The target is a PPOX class probable F420-dependent enzyme from Actinomycetota.

Target sequence: MADTRNGPELHPDTRALAEGANFAAVATVFPSGRIQNQMIWVGVRDGRLVLNTETHRAKARNLERDARITVLIRDEQNPYRYAEVRGRVDETTTGDEARSHIDELSQKYNEQDYPPEMIKSERVILWITPERQTVVDQSNDVGTED

Starting binder: MLEKMSKEELVEVLRQLYMVLASKMPDGMSEEEKEAVSARVNEKYMKLSNKEIFERIKKIEKILKKM

The two are predicted to dock like this:
Amino acid sequence: MADTRNGPELHPDTRALAEGANFAAVATVFPSGRIQNQMIWVGVRDGRLVLNTETHRAKARNLERDARITVLIRDEQNPYRYAEVRGRVDETTTGDEARSHIDELSQKYNEQDYPPEMIKSERVILWITPERQTVVDQSNDVGTED
Amino acid sequence: MLEKMSKEELVEVLRQLYMVLASKMPDGMSEEEKEAVSARVNEKYMKLSNKEIFERIKKIEKILKKM
Repeated sequence: MADTRNGPELHPDTRALAEGANFAAVATVFPSGRIQNQMIWVGVRDGRLVLNTETHRAKARNLERDARITVLIRDEQNPYRYAEVRGRVDETTTGDEARSHIDELSQKYNEQDYPPEMIKSERVILWITPERQTVVDQSNDVGTED
Repeated sequence: MLEKMSKEELVEVLRQLYMVLASKMPDGMSEEEKEAVSARVNEKYMKLSNKEIFERIKKIEKILKKM
């Protein structure tokens, strides 16, 4: 089963996946045109899809130059269920809000605050405006023949 | 036994746990970034009590167990 939507409204299933402790893959574009694709934590904040990273990271620098982003959130409990979000990062937040937000994500994924010794540069919240979302659940289709 | 260890030995255990954590983090870390984490851990925890170091070890071990 697959459901595709255009527009900025977060699909209910995308929201549910992002609210859960599911890992995401994030794709951004280098100046060369090559794709960077890395794992990342994901969340929902003020009804919007968000990521949190550090300002020195390649993905953060890529997004400053080219705001296009693709995020894939896979259900950790069902590997055949996922959401793909194609969109743009058109807003970022730094400072105390971003610093507290990585602790919120860490509590969701690891049940404790983010270890501060792991932080090298300023945390930044990446606010994602969806353009196209595809929600897929093929768990009932796997292994079906005849 | 952790309770028999000097502060220096406890901090080294903690540093090693942080290195394992760094290699498992979704964002990944370069070797330069890992060395920076190592230095920050050493600097901070050499100034804290053995109890504080021990509690941090337990917290990091718990994170690693879930990964």

All structures and binding effects described here are computed predictions, not experimental measurements.

The first trial puts glutamate in place of the binder's Leu21, a predicted loss against the starting design, which is the template until a variant beats it. Leu21, in helix 1, rests against the target's Met118, whereas the variant cannot be placed reliably. A carboxylate is probably a poor partner for that nonpolar side chain.

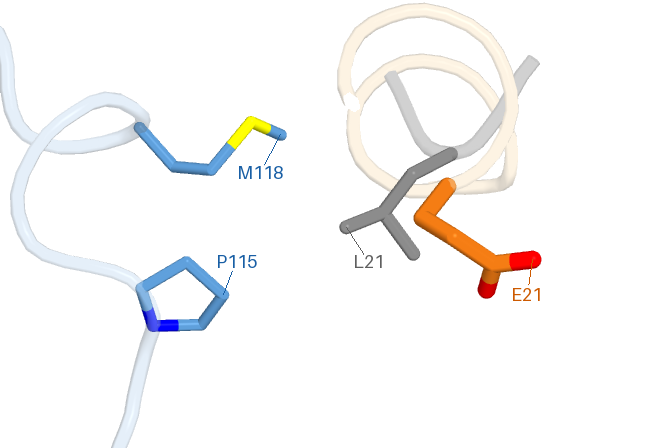
Glutamate (orange) in place of Leu21 (gray), laid onto the template's pose, with the target's Pro115 and Met118 (blue). These views use one predicted model apiece and draw its polar contacts as dashes; only those that persist from model to model count as bonds in the text.

Aspartate in place of the binder's Arg40 is computed to be unfavorable. The arginine extends from helix 2 to hydrogen bond with the backbone of the target's Glu117. Aspartate is short and cannot donate such a bond, which may be why no dependable binding mode emerges.

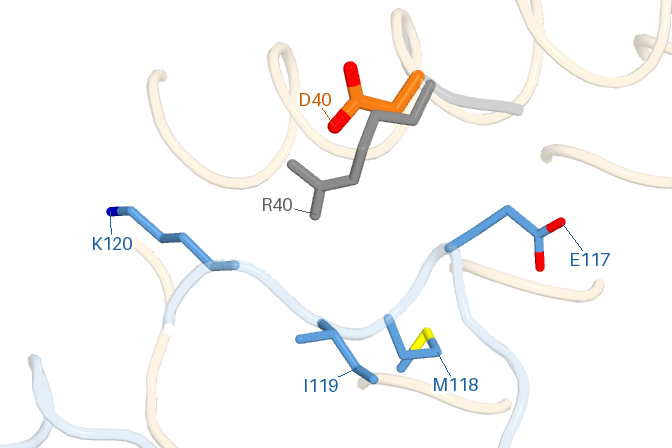
Aspartate in place of Arg40, laid onto the template's pose, with target residues Glu117 to Lys120.

With threonine in place of its Glu33, the binder is predicted to bind more weakly. This helix 2 glutamate hydrogen bonds to the target's His56, forms a salt bridge with its Arg57 and lies against its Lys120. The variant's position is uncertain, but threonine presumably lacks the necessary charge and reach.

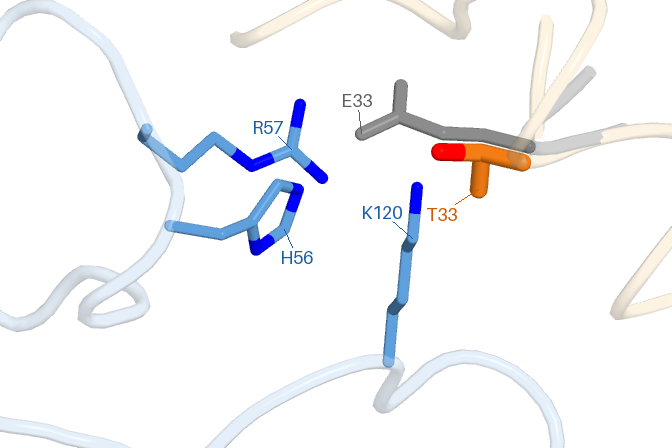
Threonine in place of Glu33, with the target's His56, Arg57 and Lys120.

Aspartate in place of the binder's Pro26 is predicted to be deleterious. The proline sits in the loop after helix 1, touching the target's Met39. The swap yields no trustworthy complex, so one can only suspect that nonpolar contact or loop rigidity is missed.

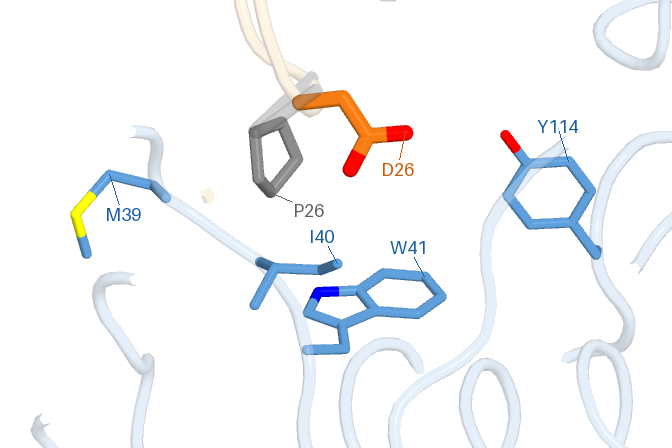
Aspartate in place of Pro26, laid onto the template's pose, with the target's Met39, Ile40, Trp41 and Tyr114.

Alanine in place of the binder's Leu21 is inferior by the score. Again the binder finds no clear position. Since alanine adds no charge, both swaps here suggest that leucine's nonpolar bulk against the target's Met118 matters in itself.

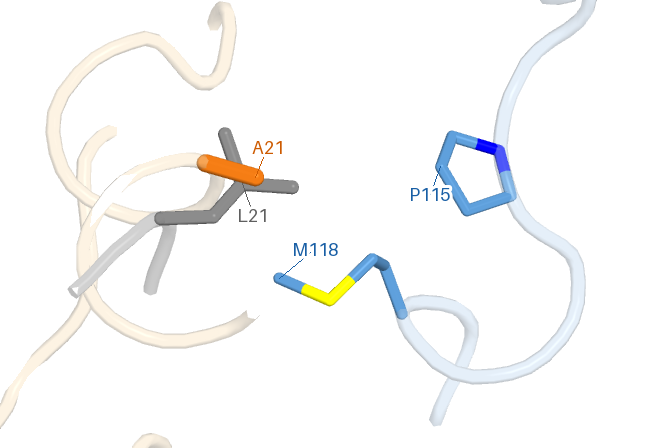
Alanine in place of Leu21, beside the target's Pro115 and Met118.

Asparagine in place of the binder's Arg40 gives a predicted loss. The complex is too uncertain to read. Asparagine is neutral and can donate hydrogen bonds, so arginine's length or positive charge is probably what suits the backbone of the target's Glu117.

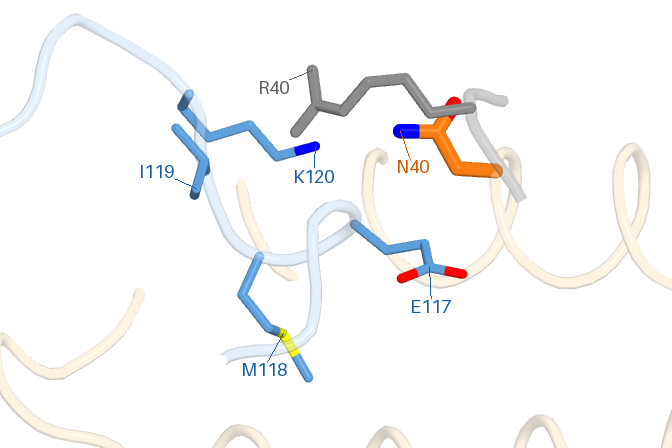
Asparagine in place of Arg40, with target residues Glu117 to Lys120.

Glutamate in place of the binder's Asp27 gives a large predicted gain. The loop aspartate touches the target's Arg57 and pairs with its Lys59. Glutamate keeps these contacts and adds salt bridges to the target's Arg57 and Arg123, a hydrogen bond to its Thr53, and packing against its Ile40 and Thr53. One extra methylene seems to carry the charge deeper into this basic patch. Elsewhere, binder Pro26 meets target Trp41 and binder Arg40 bonds to the backbone of target Ile119, though a hydrogen bond to target Gln112 is lost. This variant becomes the template.

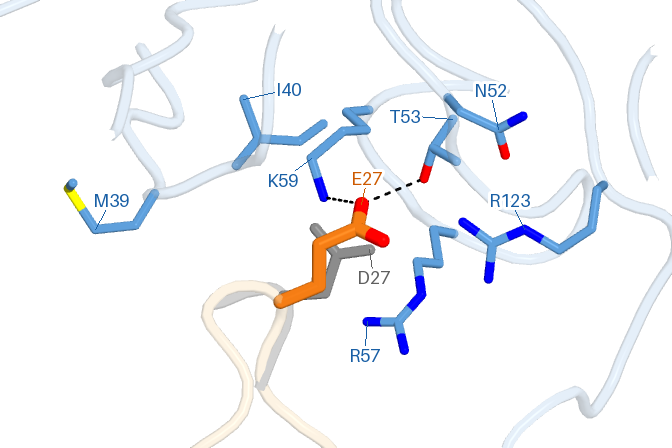
Glutamate in place of Asp27, with the target's Ile40, Thr53, Arg57, Lys59 and Arg123.

Leucine in place of the binder's Ala22, together with tyrosine in place of its Ile63, is computed to be unfavorable. Leucine presses on the target's Met118, which alanine only grazes. In helix 3, tyrosine keeps isoleucine's packing and adds hydrogen bonds to the target's Ser106 and Asn110. Binder Glu27 loses its bridge to target Arg57, but the mostly richer contacts do not explain the result, and neither swap can be singled out.

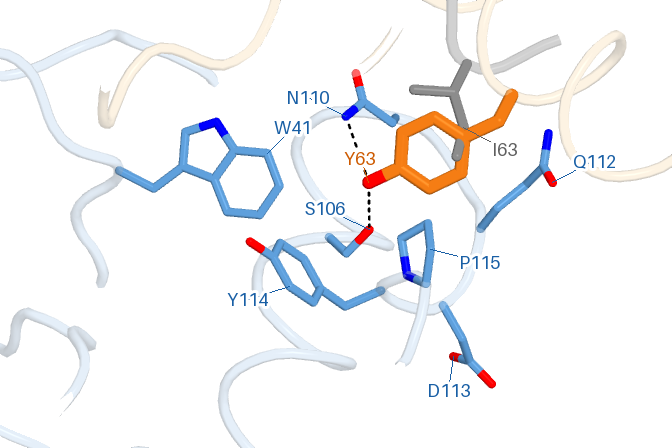
Tyrosine in place of Ile63, with the target's Ser106, Asn110, Gln112 and Pro115.

Serine in place of the binder's Ala36 is predicted to be beneficial. The helix 2 alanine has no lasting target contact, and serine merely brushes the target's Lys120, so the effect may be indirect. Binder Pro26 gains contact with target Phe23, while binder Glu33 leaves Lys120 and takes over Glu27's salt bridge to target Arg57. Serine joins the template.

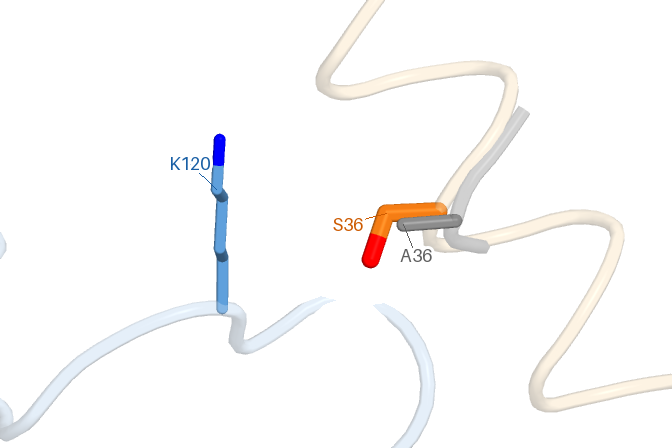
Serine in place of Ala36, near the target's Lys120.

With isoleucine in place of its Arg56, the binder is predicted to bind much more weakly. From helix 3, arginine forms a salt bridge with the target's Glu117, while isoleucine makes no consistent contact. Binder Lys44 also stops packing against that glutamate, which appears to need positive partners around it.

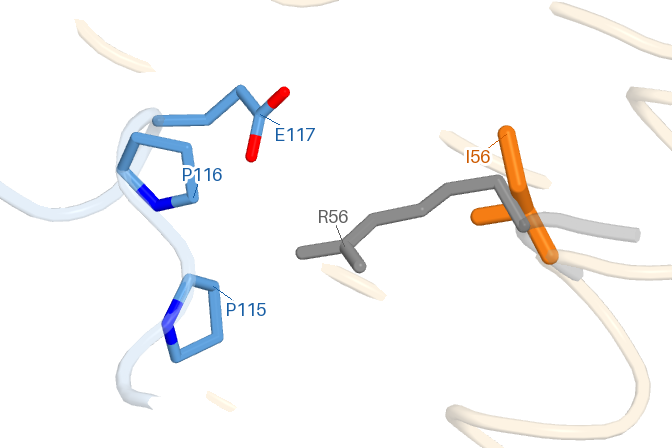
Isoleucine in place of Arg56, with the target's Pro115, Pro116 and Glu117.

The next trial combines aspartate in place of the binder's Glu27 with glutamate in place of its Lys44, for a large predicted loss. No reliable arrangement is found. One swap shortens the acid that reaches the target's Thr53 and Lys59, and the other puts a like charge where lysine paired with the target's Glu117. Both could contribute.

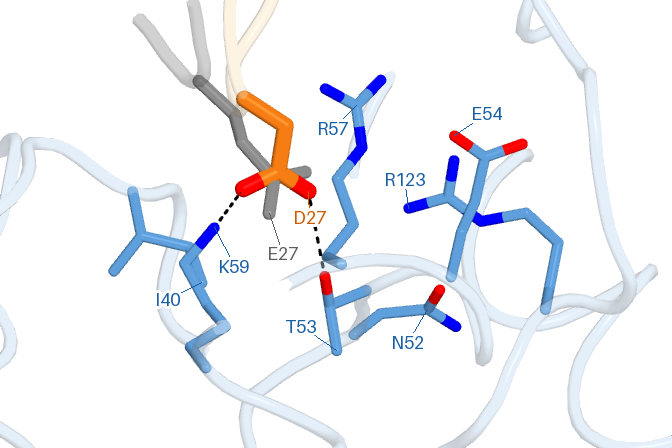
Aspartate in place of Glu27, with the target's Thr53, Arg57, Lys59 and Arg123.

Phenylalanine in place of the binder's Ile60, with leucine in place of its Ile63, is far inferior by the score. Both isoleucines lie against the target's Pro115, and neither replacement does. Phenylalanine only skims the target's Gln112, while leucine retains Asn110 and Gln112. Uncovering the proline is a plausible cause, although contacts elsewhere shift too.

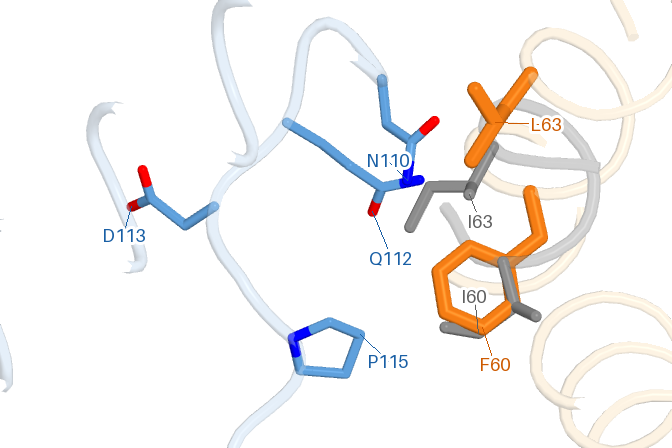
Phenylalanine in place of Ile60 and leucine in place of Ile63, with the target's Asn110, Gln112 and Pro115.

Aspartate in place of the binder's Glu27, now alone, is computed to be strongly unfavorable. Aspartate engages the target's Arg57 but gives up its Ile40, Thr53 and Lys59. Because the charge is unchanged, this trial points to reach as the deciding property.

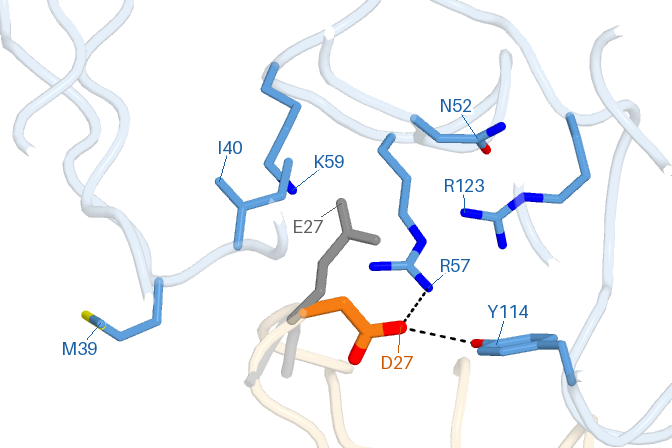
Aspartate in place of Glu27, with the target's Ile40, Arg57, Lys59 and Arg123.

Isoleucine in place of both Arg40 and Lys44 of the binder is predicted to be highly deleterious. The template uses these residues to bond to the backbone of the target's Glu117 and Ile119 and to pair with Glu117's charge. Isoleucine can do neither, which may explain why the variant has no well-defined placement.

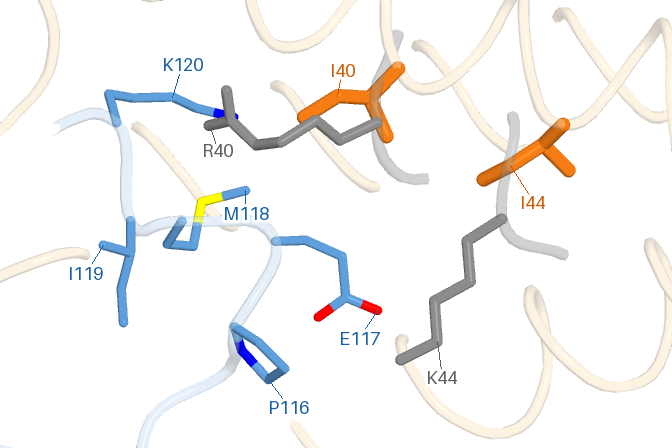
Isoleucine in place of Arg40 and Lys44, with target residues Pro116 to Lys120.

Methionine in place of the binder's Glu27, plus histidine in place of its Glu33, brings a predicted loss. Methionine touches the target's Trp41 and makes a backbone hydrogen bond to its Arg57, but drops the links to its Thr53 and Lys59. Histidine trades the target's His56 and Arg57 for its Lys120 and the backbone of its Met118. Removing both acids probably leaves the basic patch poorly matched.

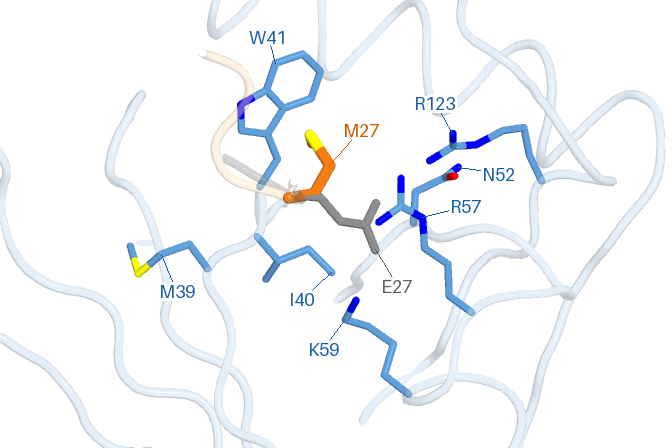
Methionine in place of Glu27, with the target's Trp41, Arg57 and Lys59.

With phenylalanine in place of its Tyr45 and tyrosine in place of its own Lys59, the binder is predicted to bind more tightly. Phenylalanine gives up a hydrogen bond to the target's Glu117 but stays against it. Where lysine hardly reaches the target's Gln112, tyrosine lies along Gln112 and Pro115 and hydrogen bonds to the backbone of Asp113. A ring suits a proline surface, but neither swap is tested alone. Both enter the template.

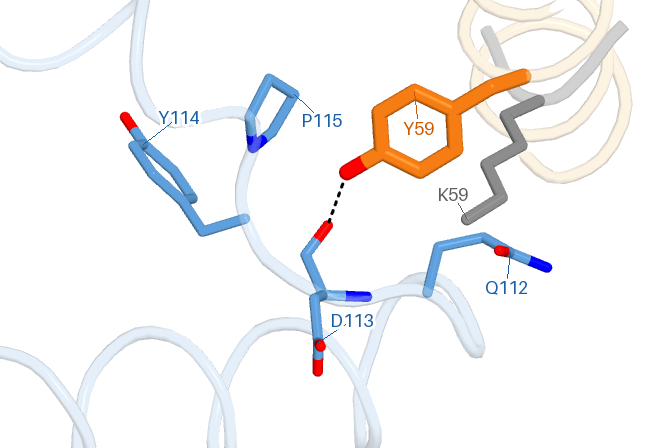
Tyrosine in place of the binder's Lys59, with target residues Gln112 to Pro115.

Tyrosine in place of the binder's Met29 is predicted to be about neutral. This loop position still covers the target's Met118 and adds hydrogen bonds to that residue's backbone and to target Tyr114. The new bonds may only repay the cost of shedding water. The template keeps methionine.

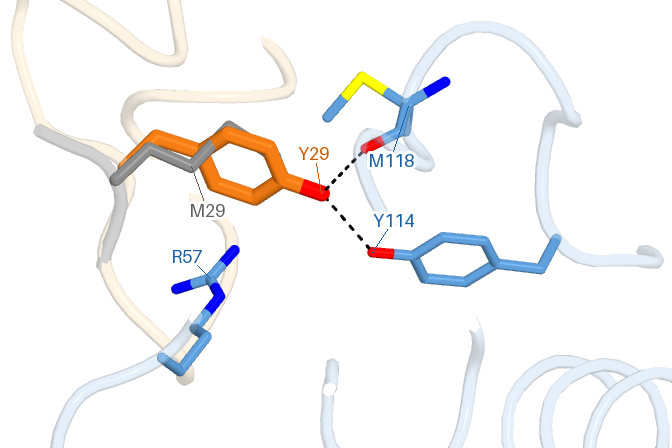
Tyrosine in place of Met29, with the target's Arg57, Tyr114 and Met118.

Lysine in place of the binder's Leu48, with valine in place of its Lys66, leaves predicted binding essentially unchanged. Loop position 48 has no persistent target contact either way. Valine still touches the target's Asn110 and Glu111 without lysine's salt bridge to the latter, suggesting that bridge is dispensable. Neither swap is kept.

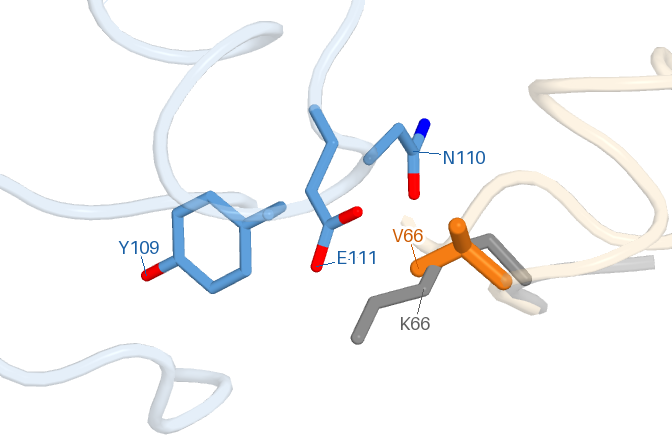
Valine in place of Lys66, with the target's Tyr109, Asn110 and Glu111.

The best design overall carries Glu27, Ser36, Phe45 and Tyr59. It is predicted to bind far more tightly than the start, with a confidently modelled interface.

Final binder: MLEKMSKEELVEVLRQLYMVLASKMPEGMSEEEKESVSARVNEKFMKLSNKEIFERIKYIEKILKKM

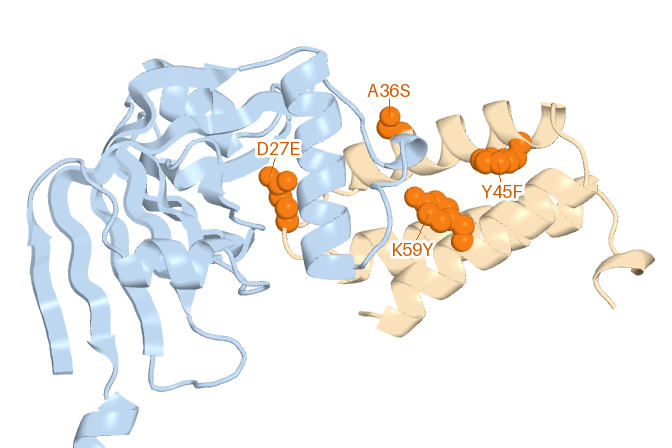
The final complex, with the target pale blue, the binder pale orange and the side chains changed from the start as orange spheres.

For this target, the predictions favor glutamates at binder positions 27 and 33, facing the basic patch around the target's Arg57 and Lys59, with length especially important at 27. They favor long, positive side chains at 40, 44 and 56 around the target's Glu117. Nonpolar contact comes from binder Leu21 on target Met118, binder Pro26 on target Met39 and Trp41, and binder Ile60 and Ile63 on target Pro115. Serine at 36 is also favored, as is the pairing of Phe45 with Tyr59. The predictions argue against shortening or neutralizing the central charged residues, shrinking or charging the nonpolar anchors, and assuming that a larger side chain with more hydrogen bonds will help.